# Review of a nanobody against a Polarella glacialis PWI domain protein

The starting design was a 120-residue nanobody (VHH) set against a largely helical surface of a PWI domain-containing protein from Polarella glacialis. The target sequence shown may be just one domain of that protein.

Target: MRNLIKQVPTDKKKAFEFEIDWQCVHDHNIIEKKLRPWVKKKVTEFLGNEEQGMIEFIMRKVTAQSKPEGILAELEGFLDDEAENFTLKMWRMLIFEVLRVKAR

Starting design: QVQLQESGGGSVQAGGSLRLSCVASGSTDHIAIMDWYRQAPGKQRELVAGITRYGNTRYGDFVKGRFTISRDNAKNTVYLQMDSLKPEDTAVYYCAAKVVRDDSDPVTYWGHGTQVTVSS

A model of the two together, with the target as the first chain:
């Protein structure tokens, strides 16, 4: 049994400090194949509609390899107290997908 | 390019009610969220309530069911019904419009604020 989710930090500080293998993210198209559908779903749930501008803003920040603390700070202006949970879950998904690809 | 005008503030006794209004004008078609914030002297501005264009609402923890945000999209207006008011609700209440466009970063526009005073 390989329960990869147990290897992904649940603590915000540890998750945000996790060293992302960005080459792996790029080579396996993780942002577009995994993150974008999830971000689209979560933005739609929060706003009640598929707000493409918010989705593209988030995707630009992740693609630019922005620090998660910076992404959180930007999202707090729009999502207020929902921003931390959103950003943490997004970052944990990114970590998980990198670990999953490497475990194959 | 969004202008916001708050109204409905004033003075009430503790336990009373007020209804605030915020009318948005200008380039309003990309407003994703309309919010109410408040700021008391010497304190940081804090979220009171927010509503998305599709009706999803959120409230600050201190609200505890006493306030209700609603909207009238045809009038580009959001309302804040404030019931069971307490002296600690005394503040300037600000309307904010959060604009999201495909071709630019998100922007927040602010109203001028309306004073709410709750006396014991």
């Amino acid at each position: 049994m390989r329960n990869l989710i147990k290897q992904v930090p649940t603590d915000k500080k540890k998750a945000f400090e996790f060293e992302i293998d960005w080459q792996c993210v790029h080579d396996h198209n993780i942002i577009e194949k995994k993150l974008r559908p999830w971000v689209k779903k979560k933005v739609t749930e929060f706003l009640g509609n598929e707000e493409q501008g918010m989705i593209e803003f988030i995707m630009r920040k992740v693609t630019a390899q922005s620090k998660p603390e910076g992404i959180l700070a930007e999202l707090e202006g729009f999502l207020d107290d929902e921003a931390e949970n959103f950003t943490l879950k997004m970052w944990r998904m990114l970590i998980f997908e990198v670990l999953r690809v490497k475990a194959r | 390019q969004v202008q916001l005008q708050e109204s409905g503030g004033g003075s009430v006794q503790a336990g009373g009610s007020l209804r605030l209004s915020c009318v948005a004008s200008g380039s309003t078609d990309h407003i994703a969220i309309m919010d109410w914030y408040r700021q008391a002297p010497g304190k940081q501005r804090e979220l009171v309530a927010g509503i998305t264009r599709y009706g999803n609402t959120r409230y600050g923890d201190f609200v505890k069911g006493r306030f209700t945000i609603s909207r009238d999209n045809a009038k580009n207006t959001v309302y804040l019904q404030m019931d069971s008011l307490k002296p600690e609700d005394t503040a300037v209440y600000y309307c904010a419009a959060k604009v999201v466009r495909d071709d630019s970063d998100p922007v927040t526009y602010w109203g001028h604020g309306t004073q709410v005073t709750v006396s014991s």

Residues are numbered sequentially along each chain, not by an antibody scheme. All structures and outcomes here were computed, and none was measured.

The binder's CDR3 lay across the target's helices. V100 packed on target G53, M54 and F78, P106 rested on target F57 and F78, and D105 formed a salt bridge with target R60. Binder I33 and T52 covered target L47, while R53 and Y54 met the target loop holding G48, N49 and E51. Target D80 made salt bridges with binder R58 and K98 and a hydrogen bond with Y37, although the like-charged binder D35 sat close by.

Each candidate carried substitutions in the binder and was compared with the working design, the best one up to that point.

## 1. V100Y+P106M

V100Y+P106M ranked far worse than the starting design. Both original side chains had packed on target F78, with V100 also covering target G53 and M54, and P106 target F57. The candidate had no reliable pose, so its contacts could not be read. Tyrosine may have been too bulky for the spot, and methionine gave up proline's restraint on the loop.

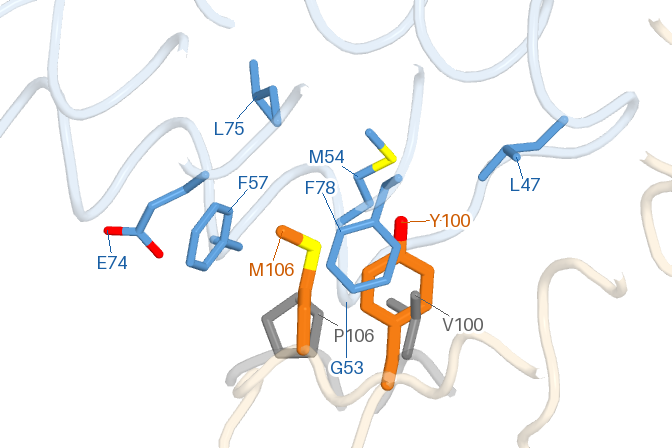
V100Y+P106M near target G53, M54, F57 and F78, with old side chains in gray, new ones in orange and target residues in blue. Dashes in these pictures mark polar contacts in a single prediction; the discussion ignores those that don't recur across predictions.

## 2. K98Y+R101T

With K98Y+R101T, the candidate ranked far worse and could not be placed with confidence. Binder K98 had paired with target D80, packed on F78 and hydrogen-bonded to the backbone of G77, whereas R101 only grazed target G53. Tyrosine cannot form a salt bridge, which made position 98 the likelier cause.

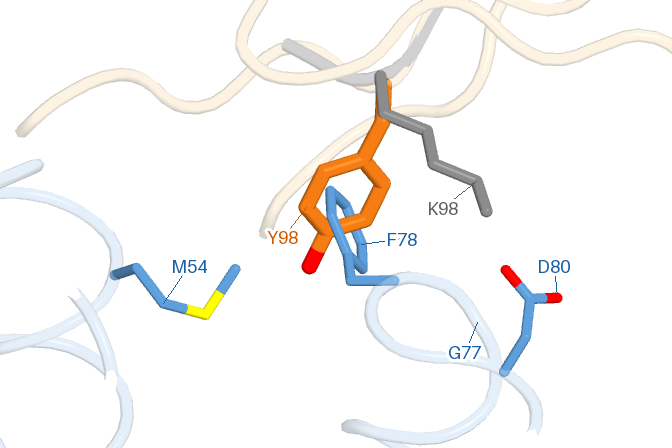
K98Y near target G77, F78 and D80, laid onto the earlier design's pose.

## 3. I33P+D105E

I33P+D105E also ranked far worse. Binder I33 had packed on target L47, and D105 had lain against target F57 while pairing with R60. No dependable pose emerged. Proline could have distorted CDR1, or the longer glutamate could have misplaced an otherwise suitable charge.

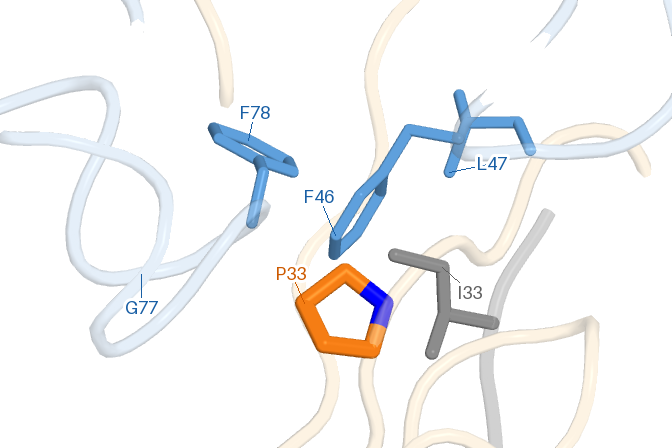
I33P near target F46, L47 and F78.

## 4. Y54Q+V107P

The pair Y54Q+V107P ranked far worse, and its placement was uncertain. Binder Y54 had packed on target G48 and N49 and hydrogen-bonded to N49, while V107 only brushed target F78. A flexible glutamine may have suited that loop poorly, or a second proline directly after P106 may have bent CDR3 out of shape.

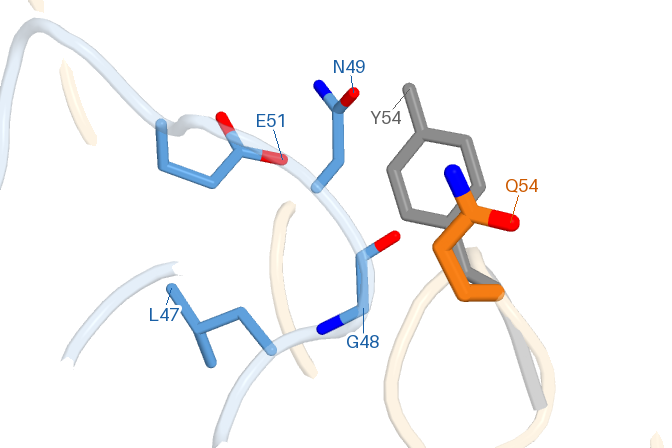
Y54Q near target G48, N49 and E51, laid onto the earlier design's pose.

## 5. V100T+P106V

V100T+P106V ranked far worse despite small changes in size. Without a trustworthy pose, the original packing on target G53, M54, F57 and F78 could not be confirmed. Threonine would bring a hydroxyl to a nonpolar patch, and valine would loosen the backbone at binder position 106. Either could have been responsible.

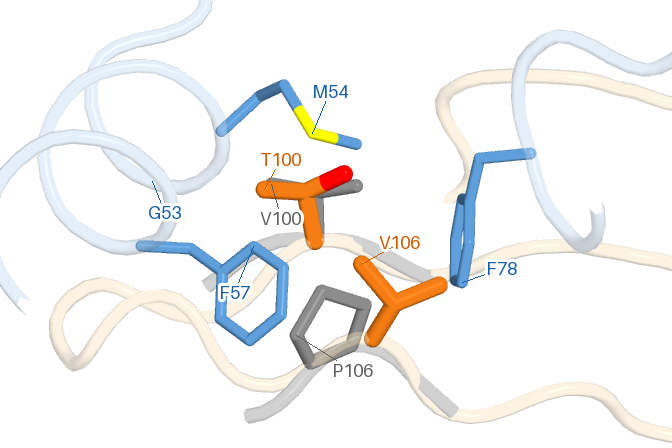
V100T+P106V near target G53, M54, F57 and F78, laid onto the earlier design's pose.

## 6. K98R+P106E

K98R+P106E ranked worse, so the starting design remained the working design. Again the pose was unresolved. Arginine kept the charge that binder K98 had offered target D80, though with a different reach and shape. Glutamate put a charge where P106 had met the rings of target F57 and F78, probably a poor match.

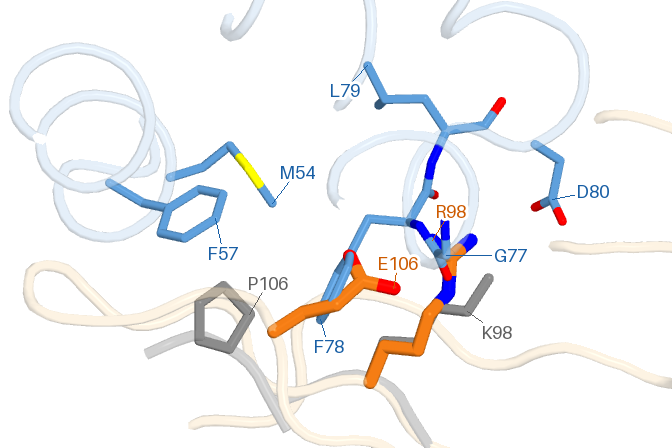
K98R+P106E near target F57, F78 and D80, laid onto the earlier design's pose.

## 7. Y54P+N56G

Y54P+N56G ranked better and became the working design. Binder P54 still packed on target G48 and N49, but without tyrosine's hydrogen bond. G56 made no stable contact, whereas N56 had bonded to the backbone of target E45 and F46. Elsewhere, binder A32 came to pack on target E51.

Lost hydrogen bonds do not explain an improvement. Proline and glycine both suit tight turns, so together they may have given CDR2 a more favorable shape.

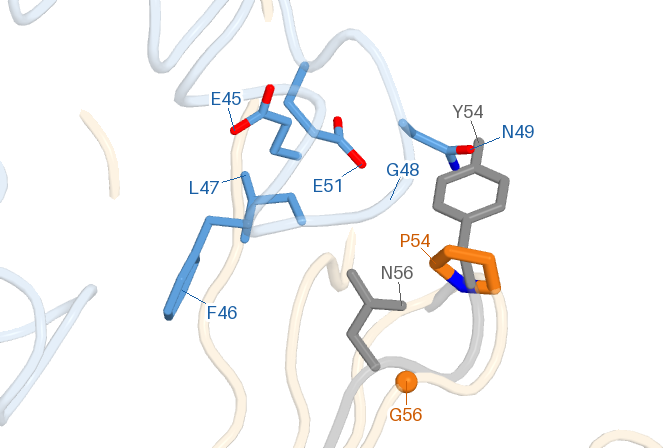
Y54P+N56G near target E45, F46, G48 and N49.

## 8. R58H+R101W

Adding R58H+R101W gave a candidate that ranked far worse, with no clear pose. Binder R58 had packed on target F46 and paired with D80. Histidine is shorter and mostly neutral, so it probably could not keep that salt bridge. A bulky tryptophan in place of R101, which had hardly reached target G53, may also have interfered.

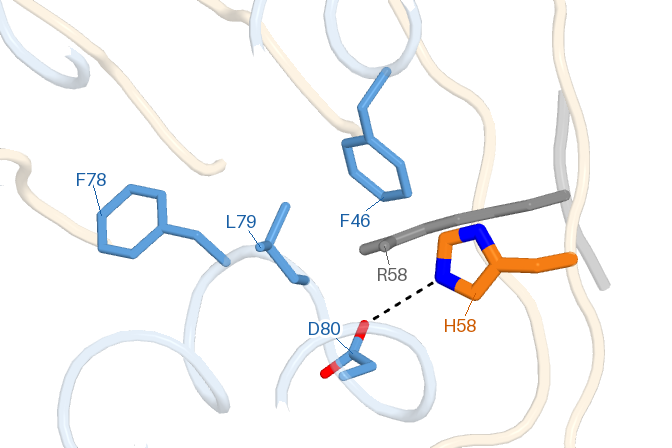
R58H near target F46, F78 and D80.

## 9. V100L+D102E

V100L+D102E ranked better, and both substitutions were carried forward. Binder L100 kept valine's contacts with target G53, M54 and F78 and extended to E51. D102 had by now been only loosely touching target Q52 and G53, but E102 packed on Q52 and made a backbone hydrogen bond with target R60. Binder S104 gained such a bond with R60 too.

Some packing was lost, between binder R58 and target F46 and between binder P106 and target M54. The slightly longer side chains seemed to seat CDR3 more fully overall, though their shares could not be separated.

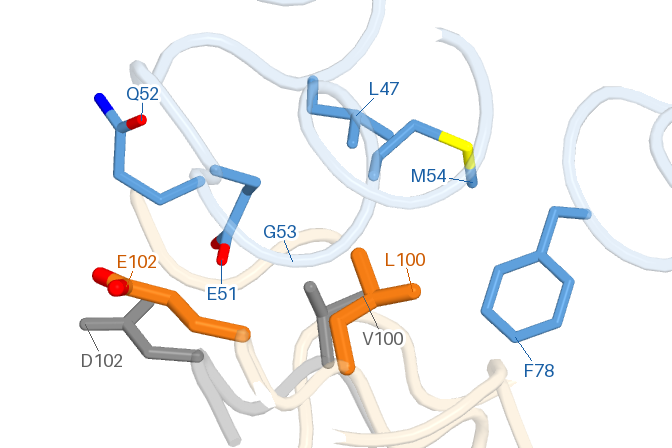
V100L+D102E near target E51, Q52, G53, M54 and F78.

## 10. R53V+P54E

R53V+P54E ranked far worse than the new working design. Binder R53 had formed a salt bridge with target E51, and V53 merely skimmed target N49. E54 packed on target G48 and N49 as proline had. Binder K98 gained packing on target G77, but binder D61 drew near the like-charged target D81. Removing a positive charge and adding a negative one beside target E51 probably accounted for the drop.

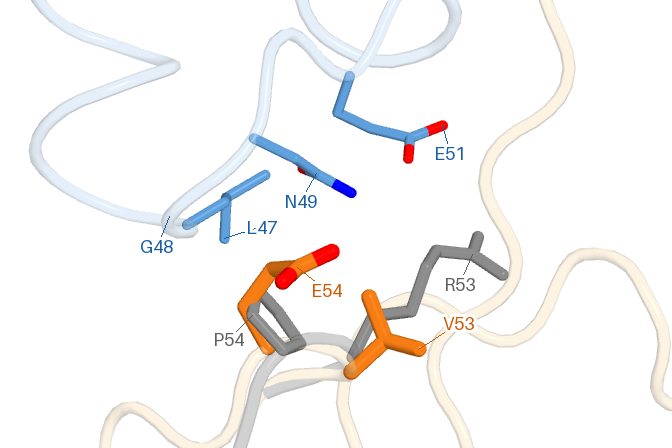
R53V+P54E near target G48, N49 and E51.

## 11. T52M+T108V

T52M+T108V ranked better and was adopted as the working design. Binder M52 packed on target L47, as threonine had, and V108 packed on target F78, which T108 had scarcely reached. Binder Y37 gained packing on target D80, and K98 a hydrogen bond to the backbone of target F78. Each substitution replaced a polar side chain with a nonpolar one beside a hydrophobic target residue, a plausible reason for the joint gain.

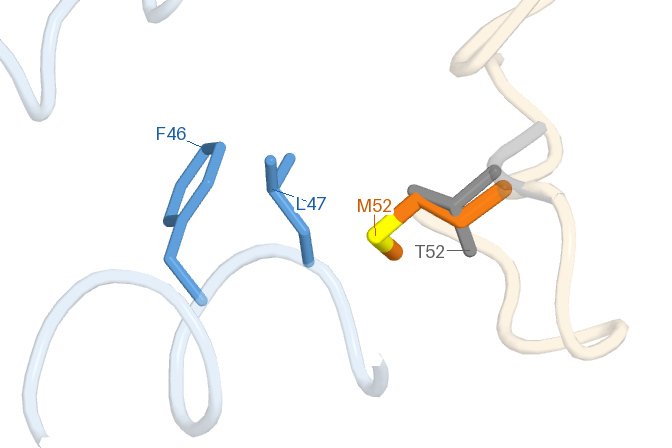
T52M near target F46 and L47.

## 12. I33L+V99W

The I33L+V99W candidate ranked worse. Binder L33 packed on target L47 just as isoleucine had, and W99, like valine, was only marginally in contact with target F78. Binder A32 picked up packing on target E51. These contacts did not explain the decline.

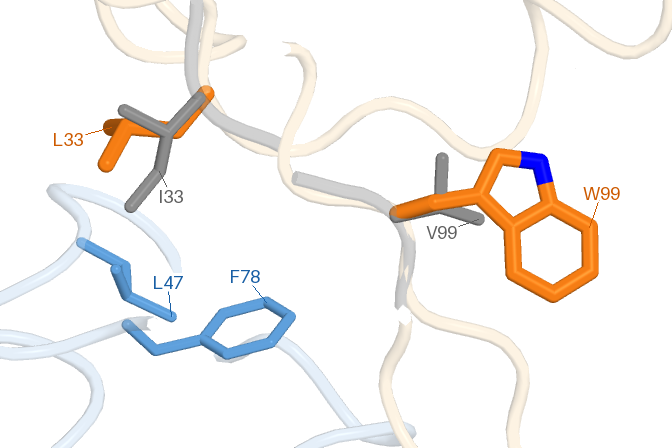
I33L+V99W near target L47 and F78.

## 13. R58K+P106G

R58K+P106G ranked far worse and yielded no credible pose. Lysine kept the charge of binder R58 but might have fallen short of target D80. Glycine removed the ring that had packed on target F57 and F78 and made CDR3 more flexible, so the lysine alone could not be blamed.

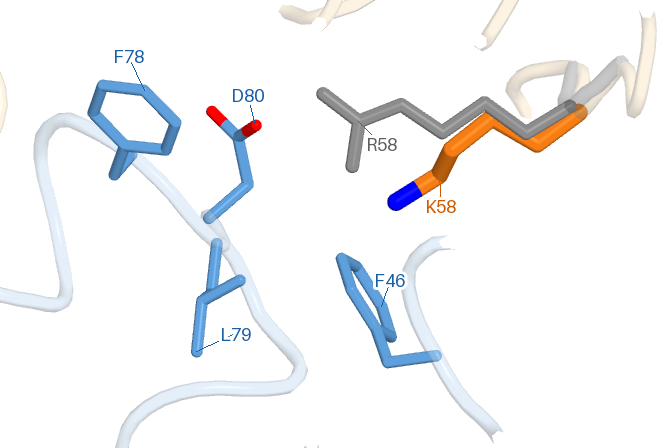
R58K near target F46, F78 and D80, laid onto the earlier design's pose.

## 14. K98Y+L100Y

Two tyrosines, K98Y+L100Y, ranked far worse and left the pose undetermined. Binder K98 had engaged target F78 and D80, and L100 had spanned target E51, G53, M54 and F78. Tyrosine had appeared at each position before in a candidate that fared similarly. Lost charge at 98 and crowding at 100 were both plausible.

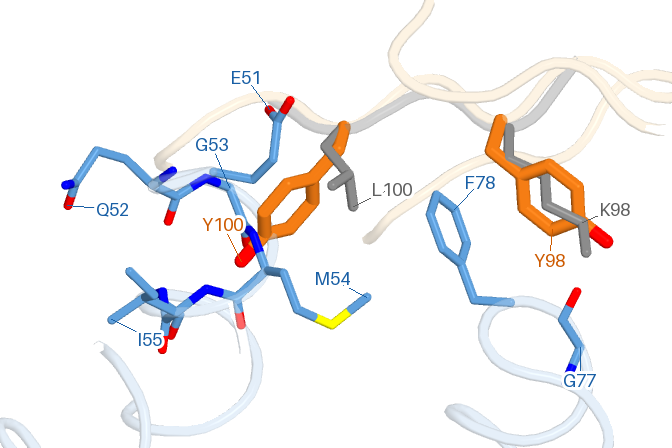
K98Y+L100Y near target E51, G53, M54 and F78, laid onto the earlier design's pose.

## 15. R58M+K98F

R58M+K98F ranked far worse as well. Both original side chains had formed salt bridges with target D80, and the candidate found no convincing placement. Hydrophobic replacements would leave that carboxylate near binder D35 with neither positive partner, which was probably costly.

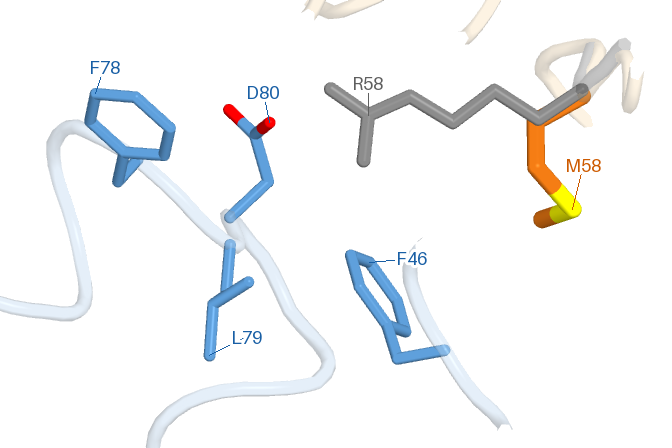
R58M near target F46, F78 and D80, laid onto the earlier design's pose.

## 16. R53D+L100V

With R53D+L100V, the design ranked far worse. Binder D53 made a backbone hydrogen bond with target N49 in place of the salt bridge to E51. V100 kept target G53, M54 and F78 but no longer reached E51, and binder E102 and S104 lost their bonds with target R60. Binder L47 gained packing on target D80, and R58 a bond to the backbone of target F78.

Valine at 100 had been workable in earlier designs, so the charge reversal near target E51 was the stronger suspect.

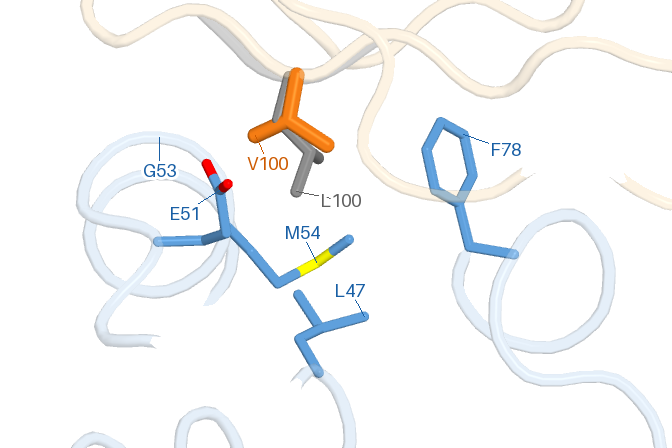
L100V near target E51, G53, M54 and F78.

## 17. A32K+E102T

A32K+E102T ranked far worse, leaving the working design unchanged. Binder T102 kept glutamate's packing on target Q52 and its backbone hydrogen bond with R60. K32 packed on target E51, which alanine had only just touched. However, binder R53 lost its salt bridge to E51, and L100 lost contact with target G53. The lysine may have displaced the arginine without replacing its ion pair.

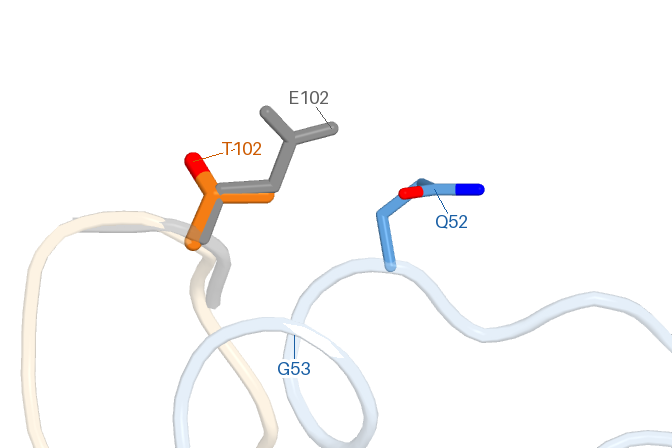
E102T near target Q52 and G53.

## The resulting design

Candidate 11 was the best overall, combining T52M+Y54P+N56G+V100L+D102E+T108V. It ranked far better than the starting design, and its interface was predicted with confidence.

Final design: QVQLQESGGGSVQAGGSLRLSCVASGSTDHIAIMDWYRQAPGKQRELVAGIMRPGGTRYGDFVKGRFTISRDNAKNTVYLQMDSLKPEDTAVYYCAAKVLREDSDPVVYWGHGTQVTVSS

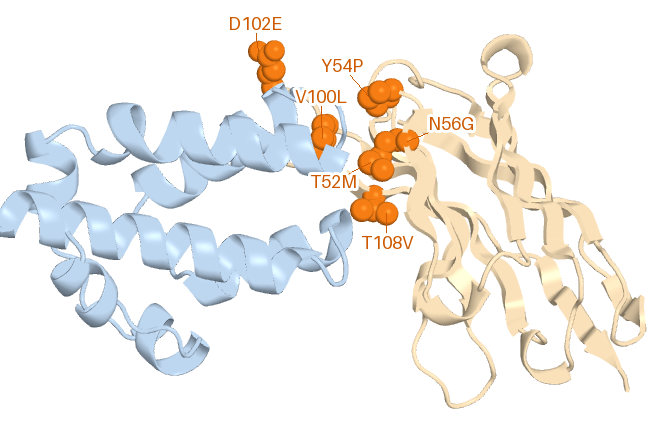
The whole final complex, with the target in pale blue, the binder in pale orange and side chains that differ from the start as orange spheres.

## What this target wants from a binder

Substitutions were only tested in pairs, so preferences at single positions are inferences. The predictions favored positive partners for the target's acidic loop residues: binder R58 and K98, supported by Y37, at target D80, and binder R53 at target E51. Every candidate that changed 58 or 98, or lost the salt bridge to E51, ranked worse or far worse.

On the hydrophobic surface, the predictions favored nonpolar side chains of moderate size. Binder L100, P106 and V108 surrounded target F78, with L100 also covering target M54 and P106 target F57, while binder I33 and M52 covered target L47. At the edges, binder E102, S104 and D105 engaged target R60, and P54 with G56 suited the CDR2 turn beside target G48 and N49.

The predictions argued against aromatic residues at binder positions 98 to 101, acidic residues at 53 or 54, a long side chain at 32, and any of the replacements tried for P106.